# Designing an antibody Fv against a Bacillaceae helix-turn-helix protein

The target was a helix-turn-helix conjugative transposon-like domain-containing protein from Bacillaceae, possibly just one domain of it.

Target sequence: MNGLYELTKKVKVSNDNHAISEIVSIFDPKIKSKTRTLDIHAGEDLKQELTIEITKAIKRFDVKRAPSFLEYVNKLINK

Starting Fv: VH: DVQLQESGPSLVKPSQTLSLTCSVTGDSITSHHWSWIRKFPGNRLEYMGYVDLNGKTGYNPSLKSRISITRDTSKNQYYLDLNSVTTEDTATYYCANLLRAYWGQGTLVTVSA VL: DIVLTQSPATLSVTPGNSVSLSCRASQSIDIFLHWYQQKSHESPRLLIKYASQLQSGIPSRFSGSGSGTDFTLSINSVETEDFGMYFCQQSLSELSTFGGGTKLEIK

Predicted structure:
């Protein structure tokens, strides 16, 4: 899997919604862990909010500096 | 159904250029990143480099002065050129789309006088 | 450069027993670690992606764990078809890297 660099490039170059969804799915185990104790509507709202924030982060961060991007995404999920 | 197939010579003399072709079917090479990886005798894998969806490249620094990766979108092919080979470049060469876990079957290239 | 160090280099096991293979990264790669199996004369086969996600079509006796720098591939009840080479691969950086491999062989 040569995933993060290729996927973020697809988002930045072409606004590829499938690539966005695929990036979010990489973090599915973490997101599911955080939403498991929520009711179904709150869990879906949190996932949608995280998708929006991850999309903004992809467009803002330099893909070659992946540690900064990951640090930000992990803070979003864990807050 | 995506398939990758390596082709090229199986024997190359030292100091020559090793040139390989990857033919891709079932998807467009302009839609993804495409990589070259090699496996040495003794089972060590080395990532050599890639060409991205825009035709930009990135190379392993250990190969940087010797490697070139190019593509021909009309043929749906991408290529490896490795200059000034030595016997240490003897390996099985793979083309791959690593994101989708698609690998070619591999081609053994022997560098021998 | 992100260096992946696999241990042990060789692991001898009797079929039916369980084993664990280690991969350590020289710096944090979060969950961007993947496991491959390679048998003689075959291309690498993806087993586990993103540290712990089982690839479609891979038997459930394979599992992965870890994040950051320390990762483990576990094989519960090894079968004769499982013998071969195992590699870890990081996909965090622009240029991917592979571990040195672990050979799983019959005892």
């Amino acid at each position: 899997m040569n995933g993060l660099y290729e996927l973020t490039k697809k988002v930045k170059v072409s606004n590829d919604n499938h690539a966005i969804s695929e990036i979010v799915s990489i973090f599915d185990p973490k997101i599911k862990s955080k939403t498991r104790t929520l009711d179904i509507h709150a869990g879906e709202d949190l996932k949608q909010e995280l998708t929006i924030e991850i999309t903004k982060a992809i467009k803002r961060f330099d893909v070659k500096r992946a540690p900064s991007f990951l640090e930000y995404v992990n803070k979003l999920i864990n807050k | 159904d995506v398939q990758l197939q390596e082709s090229g010579p199986s024997l190359v003399k030292p100091s020559q250029t090793l040139s390989l072709t990857c033919s891709v079917t079932g998807d467009s090479i302009t839609s993804h990143h495409w990589s070259w990886i090699r496996k040495f005798p003794g089972n060590r894998l080395e990532y050599m480099g890639y060409v991205d969806l825009n035709g930009k490249t990135g190379y392993n620094p250990s190969l940087k002065s010797r490697i070139s990766i190019t593509r021909d979108t009309s043929k749906n092919q991408y290529y490896l050129d490795l200059n000034s080979v030595t016997t240490e470049d003897t390996a099985t060469y793979y083309c791959a789309n690593l994101l989708r876990a698609y690998w070619g079957q591999g081609t053994l290239v022997t560098v021998s006088a | 450069d992100i260096v992946l160090t696999q241990s042990p280099a060789t692991l001898s096991v009797t079929p039916g027993n369980s084993v664990s293979l280690s991969c350590r990264a020289s710096q944090s790669i979060d969950i961007f670690l993947h496991w491959y199996q390679q048998k003689s004369h075959e291309s690498p086969r993806l087993l586990i992606k993103y540290a712990s996600q089982l690839q479609s079509g891979i038997p459930s006796r394979f599992s992965g764990s870890g994040s950051g720098t320390d990762f483990t591939l576990s094989i519960n009840s090894v079968e004769t078809e499982d013998f071969g080479m195992y590699f870890c691969q990081q996909s965090l950086s622009e240029l991917s890297t592979f571990g040195g491999g672990t050979k799983l062989e019959i005892k």

The site comprised the target's N-terminal residues M1 to V13, a helical stretch from E22 to K30, and a segment from V63 to N74. Binder residues carry H: or L: for the heavy or light chain, numbered sequentially along each; target residues have no prefix.

Every reported effect rests on a computed assessment of a predicted complex, and neither structures nor outcomes were measured. Each trial was compared with the template, the best design up to that point.

## The framework and surrounding loops

Trial 1 made the substitution L:K49F at a framework lysine with no steady target contact. The calculation strongly disfavored it. No reliable pose emerged, and the contacts offered no explanation.

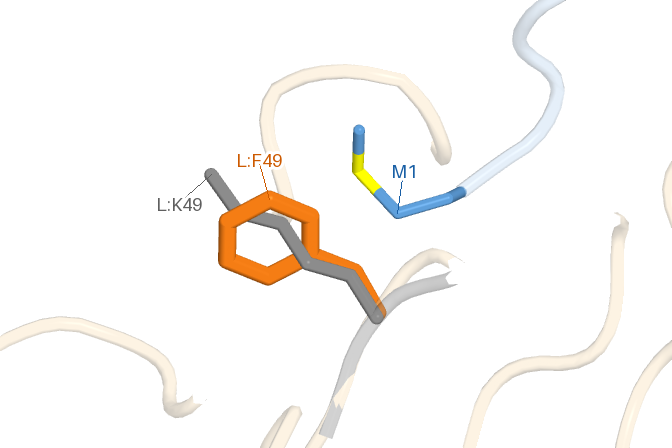
L:K49F is overlaid on the template's pose near M1, with the old side chain gray, the new one orange and target residues blue. Dashes in these pictures mark polar contacts in a single prediction; the text goes by what most predictions agree on, which may be fewer bonds.

Trial 2 combined H:S31Y, L:I31W and L:Q89W. H:S31 had made a backbone hydrogen bond to K10, L:I31 had rested on I26, and L:Q89 had grazed M1. The set was heavily disfavored and could not be placed with confidence. The aromatic rings may have crowded the interface, though none could be singled out.

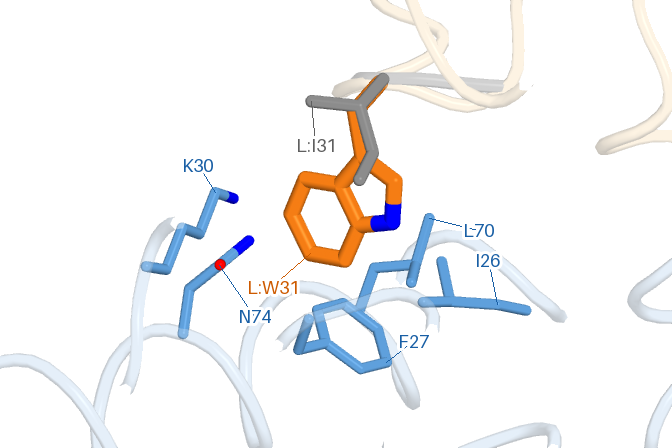
L:I31W is overlaid on the template's pose beside I26, F27, K30, L70 and N74.

Trial 3 introduced H:L98I, H:L99Y and L:L92V. These leucines had contacted, respectively, M1; G3, E6 and L7; and A66 and L70. The calculation went sharply against the variant, leaving its pose uncertain. Isoleucine and valine branch closer to the backbone than leucine and tyrosine is larger, so shape may have mattered.

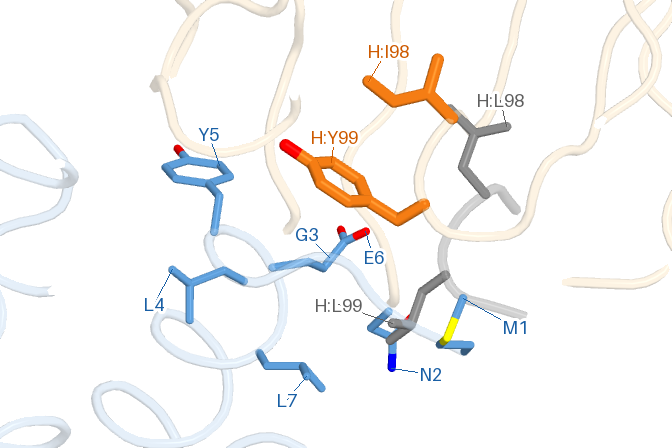
H:L99Y and H:L98I are shown with target residues M1 through L7.

Trial 4 tested H:S31G, L:S93A and L:E94K, replacing residues that had bonded to K10 through the backbone, brushed N2 and lain against Y5, respectively. It was strongly disfavored. No dependable pose resulted; one possibility was that the new lysine suited a lysine-rich target surface poorly.

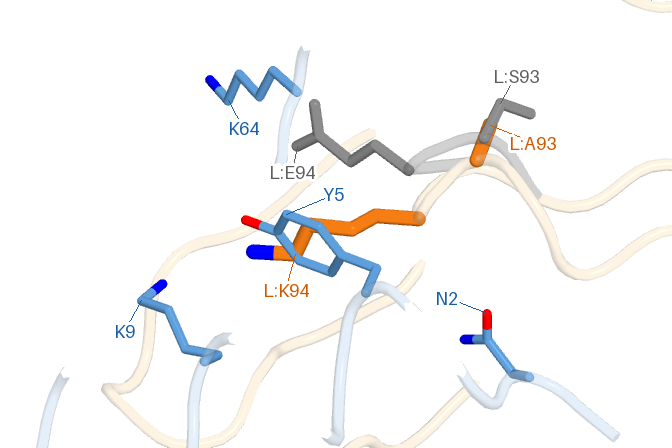
L:E94K and L:S93A are overlaid on the template's pose near N2, Y5, K9 and K64.

## CDR-L1 and CDR-L3

Trial 5 made L:I31P alone, at the residue resting on I26. The calculation favored it, and it became the template.

Proline only skimmed I26, F27, K30 and L70, but L:F32 gained packing against F27 and L:L92 against P67. The hydrogen bond from H:H32 to K10 disappeared, as did the contacts of L:D30 with L70 and N74. Proline restricts the backbone, so it plausibly shaped the loop in a way that seated nearby hydrophobic side chains better.

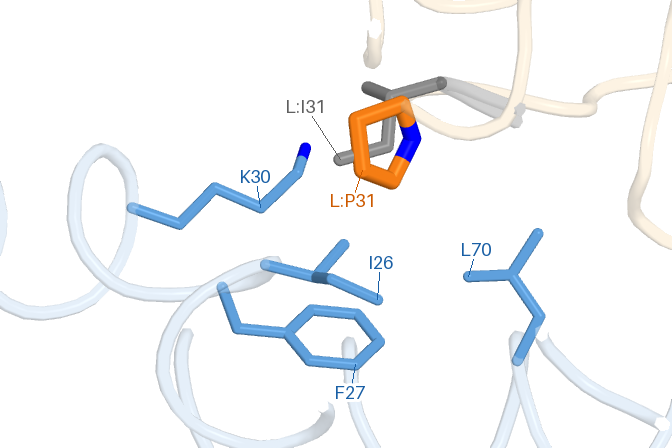
L:I31P is shown with I26, F27, K30 and L70.

Trial 6 tested L:E94Q. In the new template, this glutamate lay against V63 and formed a salt bridge with K64. The substitution was disfavored. Glutamine instead contacted Y5 and made a backbone hydrogen bond to N2. In this background, those contacts apparently did not repay the lost charge pair.

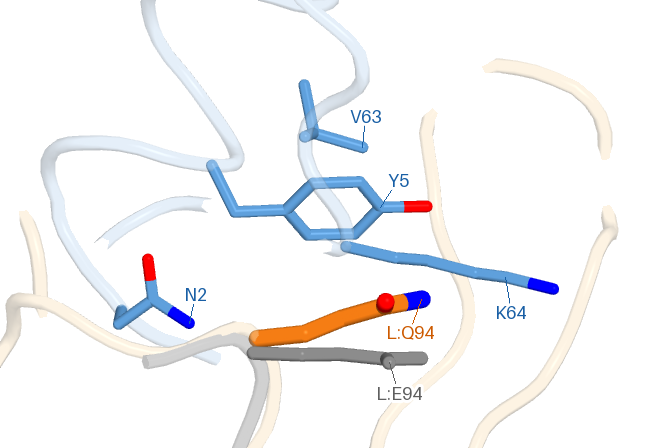
L:E94Q is shown with N2, Y5, V63 and K64.

## The loops around the target's first helix

Trial 7 joined H:H33F, H:L98G and H:L99Y. The histidine had lain along Y5, E6 and K9, with a backbone hydrogen bond to E6. H:L98 had touched M1, and H:L99 had covered G3, E6 and L7. The calculation disfavored the combination.

Phenylalanine kept the packing but lost the E6 bond. H:G98 and H:Y99 made backbone hydrogen bonds to N2, while the tyrosine also reached L7 and bonded to E22. Elsewhere, L:S91 gained a backbone bond to L4, H:H32 switched from E6 to K10, and H:L53 left K9. The new polar contacts may not have compensated for the lost leucine packing and E6 bonds.

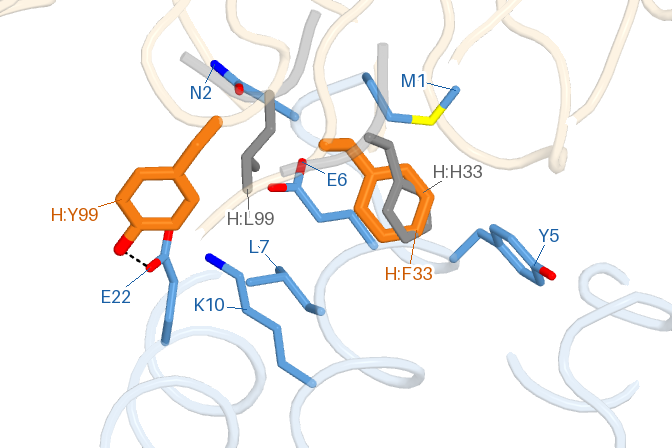
H:L99Y and H:H33F are shown with M1, N2, Y5, E6, L7, K10 and E22.

Trial 8 comprised H:S35G, H:N54H and L:S91L. H:S35 had no steady target contact, H:N54 had brushed K9 and V13, and L:S91 had sat against M1 and N2. This set was disfavored.

Glycine made no steady contact either, histidine met V13, and leucine packed against N2 and G3 while bonding backbone to backbone with L4. However, the L:E94 salt bridge vanished, along with the contacts of H:L53 with K9 and L:L92 with P67. Added bulk may have displaced useful neighbors.

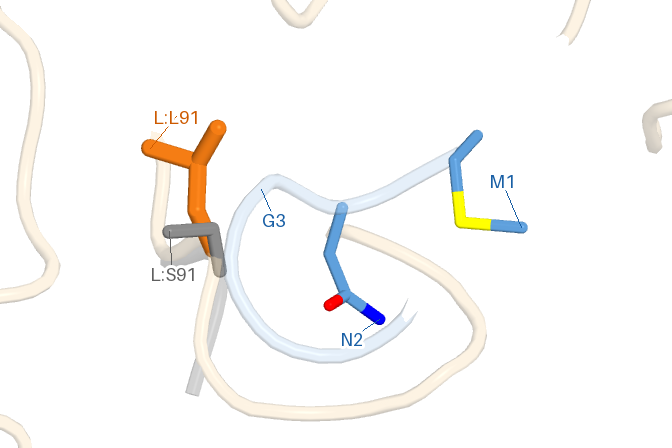
L:S91L is shown with M1, N2 and G3.

Trial 9 made L:E94Y, replacing the glutamate that engaged V63 and K64. It was strongly disfavored by the calculation, with no trustworthy pose. Since glutamine had cost less, the ring's size or shape probably added to the penalty of losing the charge.

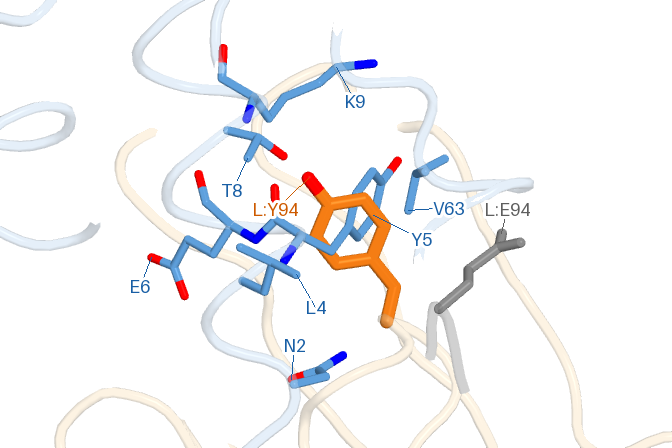
L:E94Y is overlaid on the template's pose near N2, Y5, K9 and V63.

Trial 10 brought together H:L53I, L:S28N and L:L92K. H:L53 had rested on K9 and K10, L:S28 had grazed L70, and L:L92 had covered A66, P67 and L70. The calculation weighed heavily against them, and the pose was unresolved. Putting a charge against that nonpolar patch was a plausible, though unisolated, cause.

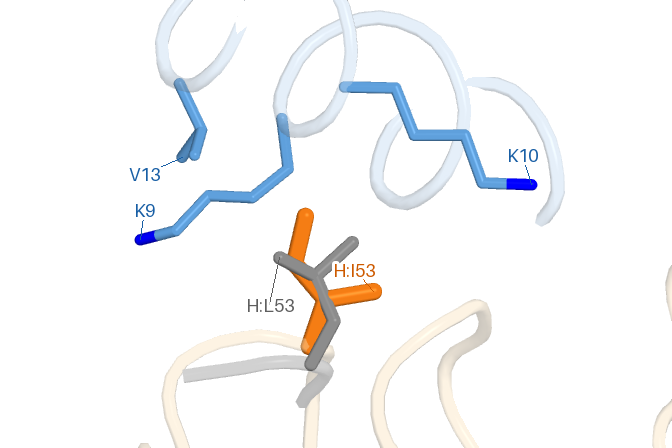
H:L53I is overlaid on the template's pose beside K9, K10 and V13.

Trial 11 combined H:H33F, L:S91G and L:E94Q. The old residues had contacted, respectively, Y5, E6 and K9; M1 and N2; and V63 and K64. The combination was favored, and all three substitutions entered the template.

Phenylalanine kept both the packing and the backbone bond to E6. Glycine bonded backbone to backbone with L4, and glutamine lay against Y5 and V63. Removing the serine side chain may have let CDR-L3 settle closer, but no substitution could take sole credit. The L4 bond had also appeared in disfavored variants, and L:E94Q alone had been disfavored, so context evidently mattered.

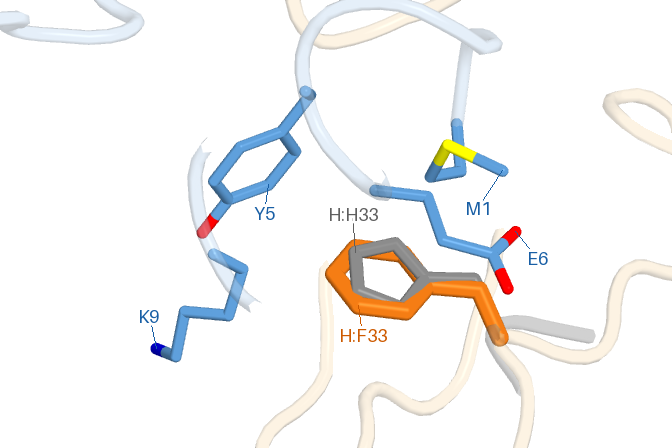
H:H33F is shown with M1, Y5, E6 and K9.

## The hydrophobic patch and its rim

Trial 12 introduced L:D30F, L:P31I and L:L92Q. The aspartate had paired with K30, the proline had skimmed I26, F27 and L70, and the leucine had covered A66, P67 and L70. The calculation strongly disfavored the result.

Phenylalanine packed against F27, K30 and L70, isoleucine returned to I26, and glutamine retained only L70. L:F32 lost F27, and L:Q94 lost V63. Undoing the contacts gained with proline, while also sacrificing a salt bridge, probably outweighed the new aromatic packing.

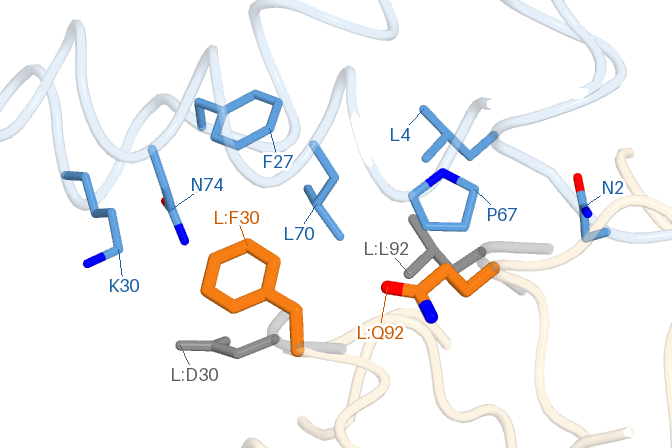
L:L92Q and L:D30F are shown with L4, F27, K30, P67, L70 and N74.

## The heavy-chain loops and CDR-L3

Trial 13 tested H:N54K, H:L99G and L:S93Y. H:N54 had brushed K9 and V13, H:L99 had covered G3, E6 and L7, and L:S93 had grazed N2 and A66. The variant was heavily disfavored.

Tyrosine reached A66 and P67, but lysine only skimmed V13, and glycine made just glancing contact with M1, N2 and E6. The pose shifted, breaking the backbone bonds of H:S31 and H:F33 and separating H:Y50 from Y5. Removing the leucine may have unseated the heavy chain.

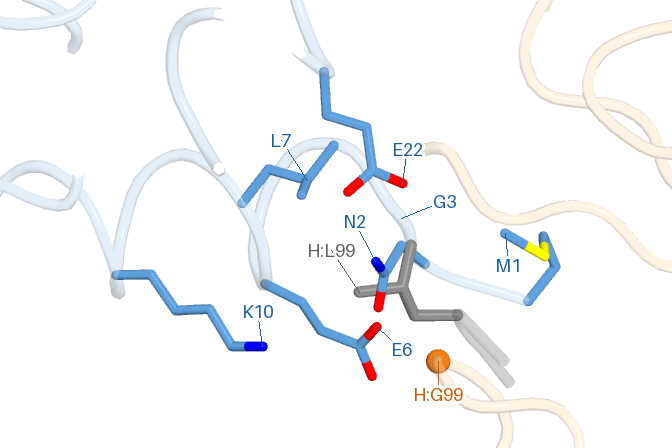
H:L99G is shown with M1, N2, G3, E6, L7, K10 and E22.

Trial 14 made H:F33P, H:R100V and L:S96T. The phenylalanine had lain along Y5, E6 and K9, the arginine had paired with E22 while close to the like charge of K10, and the serine had brushed M1. The calculation strongly disfavored this set and gave no convincing pose. Proline lacks a backbone NH and valine cannot form a salt bridge, so the links to E6 and E22 may both have suffered.

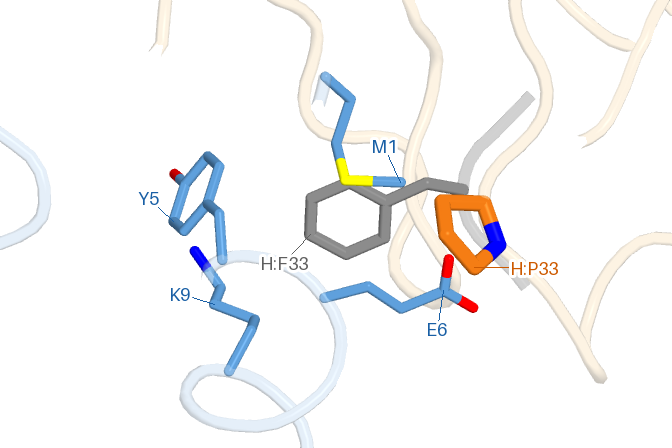
H:F33P is overlaid on the template's pose beside M1, Y5, E6 and K9.

Trial 15 combined H:F33V, H:N54R and L:Q94L. The old residues had, respectively, lain along Y5, E6 and K9; brushed K9 and V13; and met Y5 and V63. It was sharply disfavored, without a reliable pose. Losing the ring or placing arginine near K9 could each have contributed.

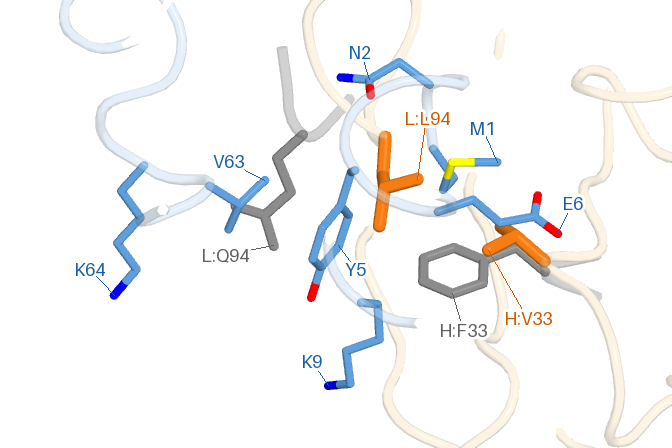
H:F33V and L:Q94L are overlaid on the template's pose near Y5, E6, K9, V63 and K64.

## The whole interface

The best design came from trial 11 and carried H:H33F, L:I31P, L:S91G and L:E94Q. The calculation favored it over the start by a large margin, although its predicted interface was only moderately confident.

Final Fv: VH: DVQLQESGPSLVKPSQTLSLTCSVTGDSITSHFWSWIRKFPGNRLEYMGYVDLNGKTGYNPSLKSRISITRDTSKNQYYLDLNSVTTEDTATYYCANLLRAYWGQGTLVTVSA VL: DIVLTQSPATLSVTPGNSVSLSCRASQSIDPFLHWYQQKSHESPRLLIKYASQLQSGIPSRFSGSGSGTDFTLSINSVETEDFGMYFCQQGLSQLSTFGGGTKLEIK

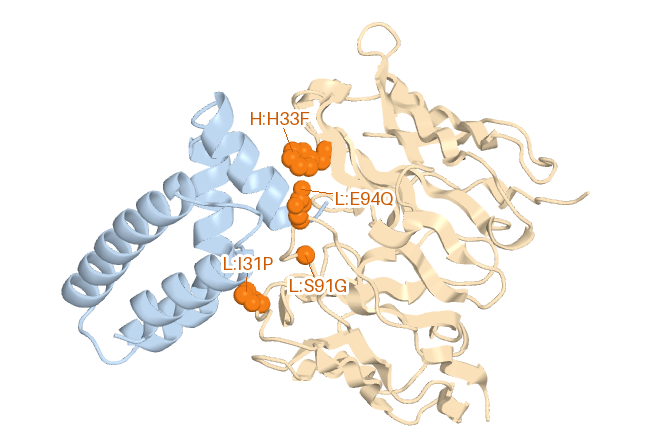
The final complex is shown with the target pale blue, the binder pale orange and the side chains that differ from the start as orange spheres.

Along the target's first helix, the predictions favored a flat ring at H:33 against Y5, E6 and K9, with leucine at H:99 covering G3, E6 and L7. H:Y50 and H:L53 added packing, while H:S31 and H:N97 bonded to K10 and E6. The nonpolar surface of L4, I26, F27, A66, P67 and L70 suited L:F32 and L:L92, aided by proline at L:31. The favored design also kept complementary charges: H:D52 with K9, L:D30 with K30, and H:R100 with E22.

Glycine at L:91 and glutamine at L:94 were favored as a package with H:F33. The predictions argued against aromatics at L:49 and L:94 and, less certainly because these came in combinations, against replacing the leucines at H:99 and L:92, removing the ring at H:33, or adding positive charge near the target's lysines.